The target is the cell shape determination protein CcmA from an unclassified alphaproteobacterium. The site is an exposed stretch of beta strands and adjoining loops, where aspartates lie between hydrophobic residues.

Target sequence: MAEVMTEKITLEDSLPLPGPTTTVLGPHVDIDGDVYIDGDVMLIGRISGSLRCKRFVLDREGELEGMLVADSAAIWGNVSADMYVPIIELHAGCSVEGAAYHEQFILDREALFEGKSRRYQNPQAMAPAT

Starting minibinder, 66 residues: MRLRDGEYWAEFELEDERAEDGERGFLHYIRQRVRNDEELERFLALAREIARDYPDARASIVVREQ

The two are predicted to dock like this:
């Protein structure tokens, strides 16, 4: 098995404010299914199934299970999913489990990650169809 | 819509088709399992909330029994 180089650094702790076009899936959202948003998403609630979007932010209270396909992901909450995302940032306090297919994987020293981290070009193309 | 207890998929699609050449549109799509009227009403409330930001987009909701 090839060794994956993962850098641990200190990332900015504060959750970014959502942009004017960001779809915010608030704390009452609980989706068991598939979500495709052609834009940026902030998830405060829960999705079990699949999420495809552009820039993804997972709030400290947010939960994602299953699969993530995105252009970027910044994670403060809990993920149990396979991720097909070129840029993944795991922030302090997050808990992430699963396989990460990426081009850049950034892990805060206080983030938890269990699973495989594999670097590919165009990792979104590797995602299974939903 | 009134559901008997069971297994259904609720699908929400929101699409802005800018058919003029060179203009970008978008597609938002949410498919969620629902089992009863309460879950359906929460899904519809979410769909309406998202659609408020796009008053000119085409919105559709379909509910299908599994």

The binder's second strand pairs with the target backbone: binder Tyr29, Arg31 and Arg33 face target Tyr36, Asp34 and Asp32, respectively. From the binder's helix, Leu46 rests on target Val29 and Ile31. All structures and binding effects here are computed, and none has been checked by experiment. Each candidate edits the template, meaning the best binder so far.

## Candidate 1: Ile30Val

With Ile30Val, the modelled interface deteriorates sharply. Ile30, in the pairing strand, sits against target Val35, and the valine version has no reliable docked position. Valine is only one carbon smaller, which suggests that this spot needs isoleucine's full reach.

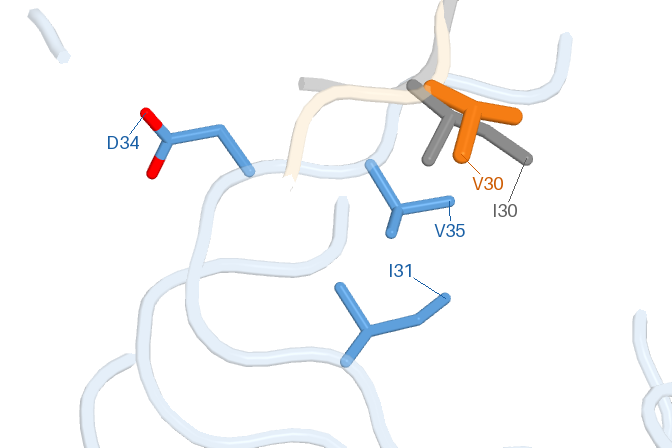
Ile30Val overlaid on the template's pose, with the old side chain gray, the new one orange, and target Ile31, Asp34 and Val35 blue. These views use one predicted model apiece and draw its polar contacts as dashes; the description keeps to bonds found in a majority of the models.

## Candidate 2: Glu49Gln

Glu49Gln improves the modelled interface. The helix glutamate has no lasting target contact, whereas glutamine hydrogen-bonds to the backbone of target Val24, plausibly because its amide can donate a bond that a carboxylate cannot. Binder Leu46 also gains packing against target Leu25, and binder Ile50 against target Thr23. This becomes the template.

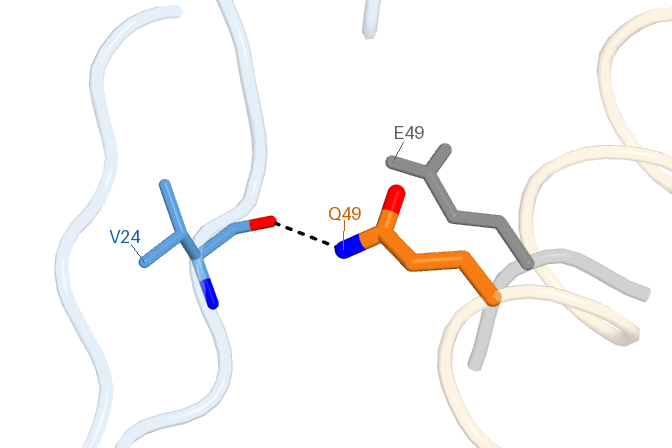
Glu49Gln with target Val24.

## Candidate 3: Leu27Pro

Leu27Pro makes the modelled interface deteriorate badly. Leucine lies against target Tyr36, which proline only grazes. Proline also lacks a backbone NH and restricts the chain's shape, so it may distort the start of the pairing strand.

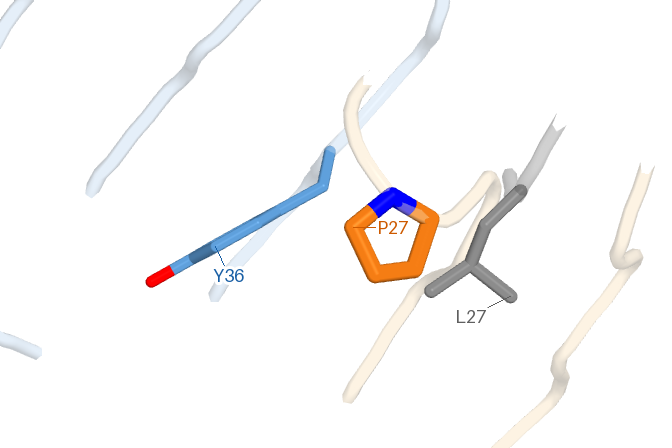
Leu27Pro beside target Tyr36.

## Candidate 4: Arg33Lys and Gln49Ser

The modelled interface deteriorates under Arg33Lys and Gln49Ser. Lysine keeps the backbone pairing and packing with target Asp32 but loses the salt bridge, and serine loses the bond to target Val24. Both replacements may be too short, though their effects cannot be separated.

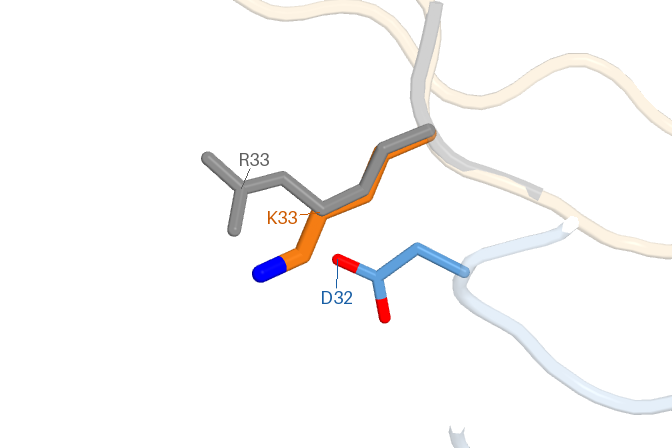
Arg33Lys with target Asp32.

## Candidate 5: Arg31Tyr

Arg31Tyr brings a large deterioration in the modelled interface. Backbone pairing with target Asp34 survives, but neutral tyrosine cannot keep the salt bridge. A new backbone bond between binder Leu27 and target Asp38 fails to compensate, suggesting that the charge pair matters considerably.

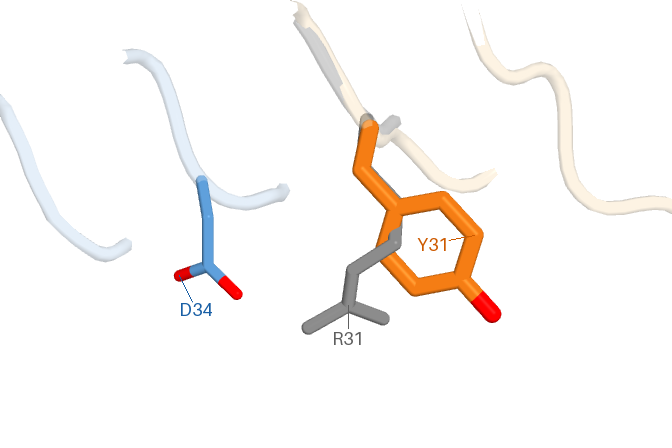
Arg31Tyr next to target Asp34.

## Candidate 6: Phe26Ile, Gln49Glu and Ile50Val

When Phe26Ile, Gln49Glu and Ile50Val are combined, the modelled interface deteriorates. Binder loop residue 26 shifts its packing from target Asp38 to Tyr36. Asp38 gains a backbone bond with binder Leu27 but loses packing from binder His28.

On the helix, Glu49 gives up the bond to target Val24, Val50 trades packing on target Thr23 for a faint touch of Leu25, and Leu46 loses target Leu25 and Val29. A loosened helix contact is a likely cause, but no single edit can be blamed.

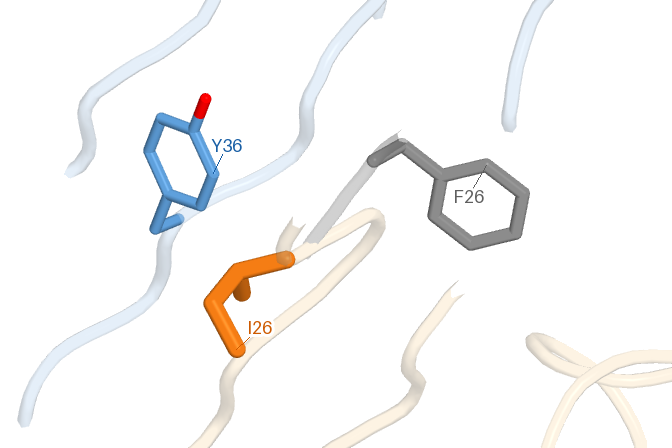
Phe26Ile with target Tyr36, the old binder overlaid on the new pose.

## Candidate 7: Gln32Asn and Glu65Arg

Together, Gln32Asn and Glu65Arg improve the modelled interface. Asparagine keeps glutamine's packing on target Ile31 and adds a hydrogen bond to the backbone of target Asp32, although binder Tyr29 stops packing against target Tyr36. The shorter amide may fit better here. Position 65, in the binder's third strand, has no steady contact before or after, but its charge reversal could help near an acidic target. Both edits enter the template.

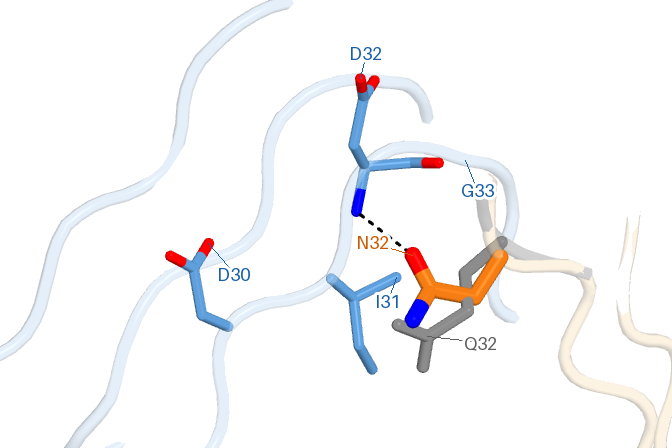
Gln32Asn among target Asp30, Ile31, Asp32 and Gly33.

## Candidate 8: His28Asp, Asn32Gln and Ala59Val

The modelled interface deteriorates severely with His28Asp, Asn32Gln and Ala59Val, and no dependable binding arrangement emerges. In the template, binder His28 packs against target Ile37 and Asp38 and bonds to the latter's backbone, so an aspartate there could be repelled. Asn32Gln also removes the asparagine that bonds to target Asp32, while binder Ala59 has no steady contact to lose.

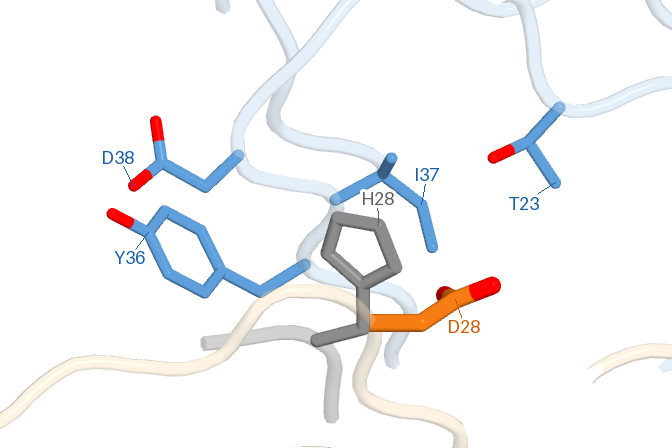
His28Asp overlaid on the template's pose, with target Thr23, Tyr36, Ile37 and Asp38.

## Candidate 9: Phe26Gln, Ala59Val and Ile61Val

With Phe26Gln, Ala59Val and Ile61Val, the modelled interface improves. Phenylalanine packs against target Asp38, whereas glutamine only brushes it and Tyr36, and the two third-strand positions make no steady target contact in either form.

The gains lie elsewhere: binder Leu27 pairs with the backbone of target Asp38, binder Tyr29 regains its packing on target Tyr36, and binder Phe43 meets target Ile31. The edits may let strand and helix settle differently, though which one matters is unknown. All three are carried forward.

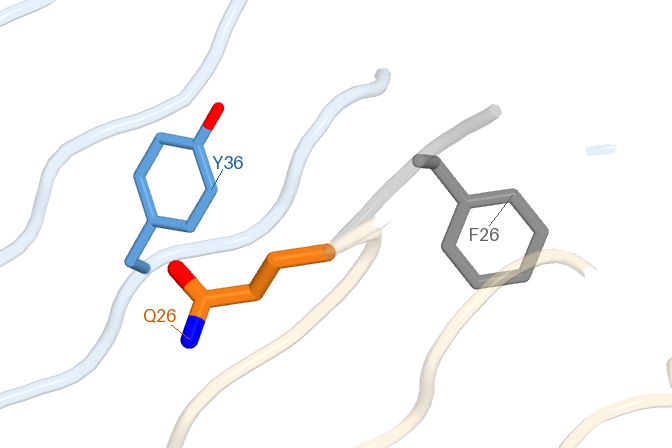
Phe26Gln with target Tyr36, the old binder overlaid on the new pose.

## Candidate 10: Leu46Phe

Leu46Phe causes the modelled interface to deteriorate greatly. In this template leucine contacts target Val29, and phenylalanine adds target Leu25 and Ile31, while binder Trp9 gains target Gly33. However, binder Gln49 loses its bond to target Val24 and binder Ile50 leaves target Thr23. The bulky ring may push the next helical turn away from the target.

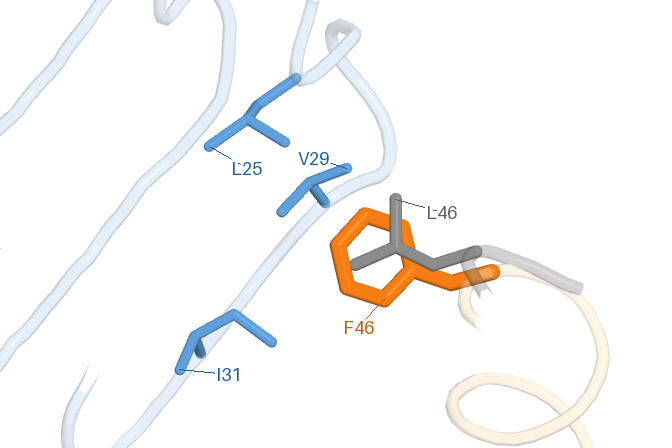
Leu46Phe with target Leu25, Val29 and Ile31.

## Candidate 11: Arg42Trp

After Arg42Trp, the modelled interface deteriorates steeply. This helix arginine only skims target His28, yet the tryptophan variant cannot be placed with confidence. So light a contact does not explain the result, although added bulk or lost positive charge might.

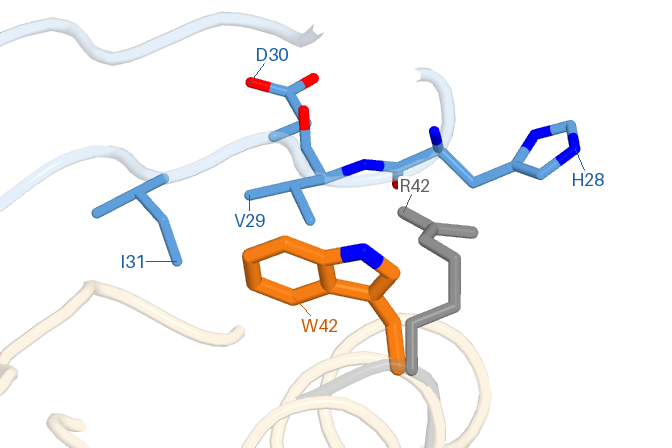
Arg42Trp overlaid on the template's pose, near target His28, Val29, Asp30 and Ile31.

## Candidate 12: Tyr29Thr and Leu46Gln

Pairing Tyr29Thr with Leu46Gln makes the modelled interface deteriorate heavily, leaving the docking uncertain. In the template, Tyr29 lies against target Tyr36 and Leu46 against target Val29. Threonine is much smaller than tyrosine and glutamine is polar, so both hydrophobic contacts probably suffer.

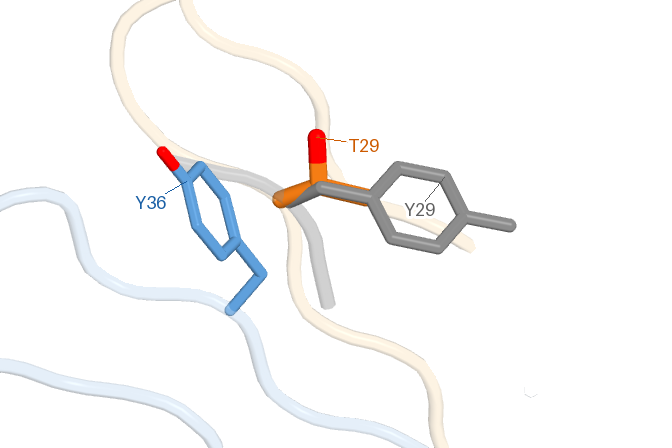
Tyr29Thr overlaid on the template's pose, beside target Tyr36.

## Candidate 13: Tyr29Ala and Arg31Phe

Tyr29Ala and Arg31Phe produce a major deterioration of the modelled interface, with no trustworthy placement. Alanine removes the ring that meets target Tyr36, and phenylalanine removes the charge that pairs with target Asp34. Both could still form backbone bonds in principle, which suggests that strand pairing needs side-chain support.

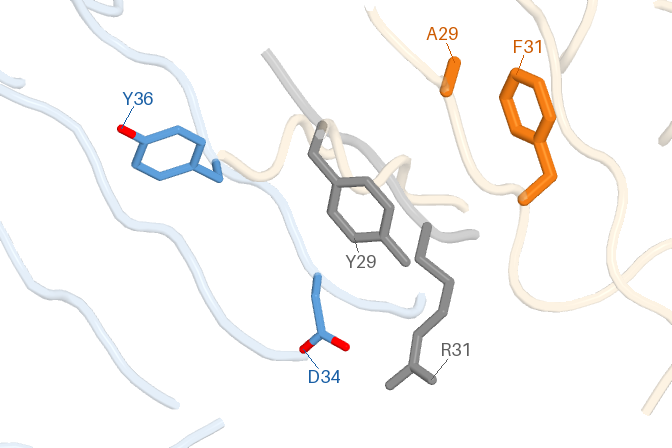
Arg31Phe and Tyr29Ala overlaid on the template's pose, with target Asp34 and Tyr36.

## Candidate 14: His28Ser and Ile30Gln

Under His28Ser and Ile30Gln, the modelled interface deteriorates sharply and the binder finds no clear position. Serine is probably too small to reproduce histidine's contacts with target Ile37 and Asp38. Glutamine puts a polar amide where isoleucine now covers the hydrophobic target residues Ile31 and Val35.

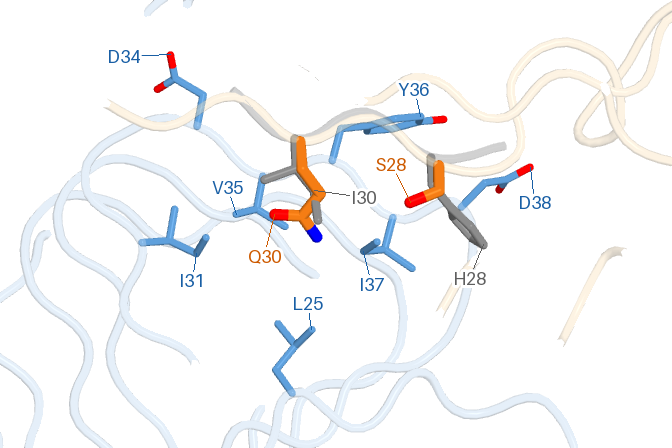
Ile30Gln and His28Ser overlaid on the template's pose, with target Leu25, Ile31 and Asp34 through Asp38.

## Candidate 15: Trp9Tyr, Arg31Lys and Asn32Asp

The modelled interface deteriorates drastically with Trp9Tyr, Arg31Lys and Asn32Asp, which yield no convincing complex. Trp9, in the binder's first strand, only grazes target Asp32 and Gly33. Lysine may bridge to target Asp34 less well than arginine, and the new aspartate loses the amide that bonds to target Asp32 while adding negative charge beside it. Their separate contributions are unresolved.

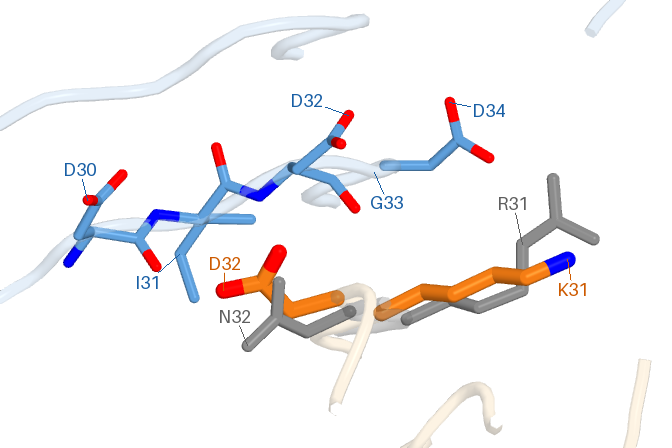
Arg31Lys and Asn32Asp overlaid on the template's pose, along target Asp30 through Asp34.

## Candidate 16: Ile30Leu, Arg31Lys and Arg33Glu

Combining Ile30Leu, Arg31Lys and Arg33Glu makes the modelled interface deteriorate severely, with no reliable docking. Glutamate replaces the salt bridge to target Asp32 with a likely repulsion. Leucine changes the shape offered to target Ile31 and Val35, and lysine changes the group facing target Asp34, so any of the three could contribute.

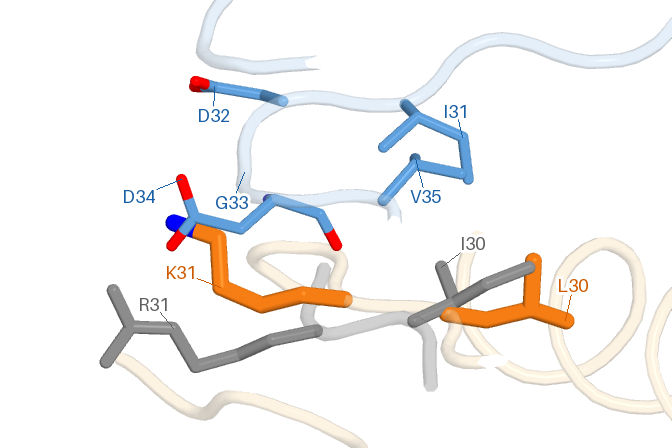
Arg31Lys and Ile30Leu overlaid on the template's pose, along target Ile31 through Val35.

## Candidate 17: His28Trp and Asn32Val

His28Trp and Asn32Val lead to a large deterioration in the modelled interface, and the binder's position becomes uncertain. Tryptophan may be too big for histidine's place against target Ile37 and Asp38. Valine might still touch target Ile31, but its side chain cannot hydrogen-bond to the backbone of target Asp32.

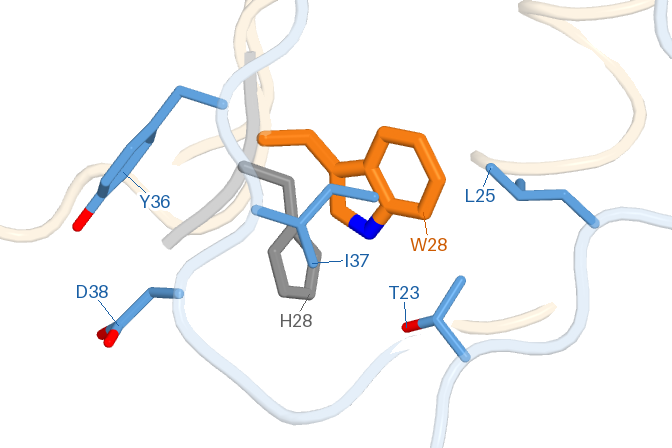
His28Trp with target Thr23, Leu25, Tyr36, Ile37 and Asp38.

## Candidate 18: Leu27Glu, His28Arg and Arg33Lys

With Leu27Glu, His28Arg and Arg33Lys, the modelled interface deteriorates badly and no credible pose remains. Leu27 pairs with the backbone of target Asp38, so glutamate there may bring like charges together. Arginine may not match histidine's compact fit at target Ile37 and Asp38, and lysine may lose the salt bridge to target Asp32, as in candidate 4.

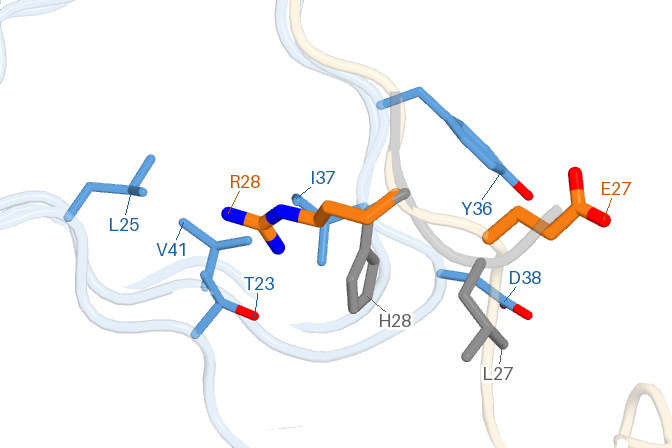
His28Arg and Leu27Glu overlaid on the template's pose, with target residues including Tyr36, Ile37 and Asp38.

## What the predictions favor

The best design is candidate 9, which carries Phe26Gln, Gln32Asn, Glu49Gln, Ala59Val, Ile61Val and Glu65Arg. Its modelled interface is confidently predicted and greatly improved over the start.

Final sequence: MRLRDGEYWAEFELEDERAEDGERGQLHYIRNRVRNDEELERFLALARQIARDYPDARVSVVVRRQ

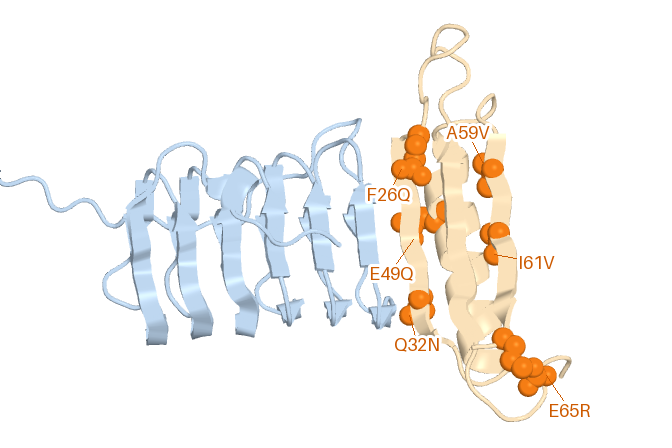
The final complex, with the target pale blue, the binder pale orange and side chains that differ from the start as orange spheres.

The predictions favor a binder strand, residues 27 to 33, paired with the target backbone from Asp38 to Asp32. Binder Arg31 and Arg33 supply salt bridges to target Asp34 and Asp32. Binder Ile30 covers target Ile31 and Val35, and the ring of binder Tyr29 meets target Tyr36. Compact polar side chains, binder His28 and Asn32, combine packing with hydrogen bonds to the target backbone.

On the binder's helix, the models favor hydrophobic packing from Phe43, Leu46 and Ile50, plus a neutral amide at 49 that reaches target Val24. They disfavor proline at binder position 27, a smaller side chain at 30, loss of the charge at 31, and large aromatics at 42 or 46. Acidic residues along the pairing strand and lysine in place of its arginines also look worth avoiding, although that evidence comes only from combined edits.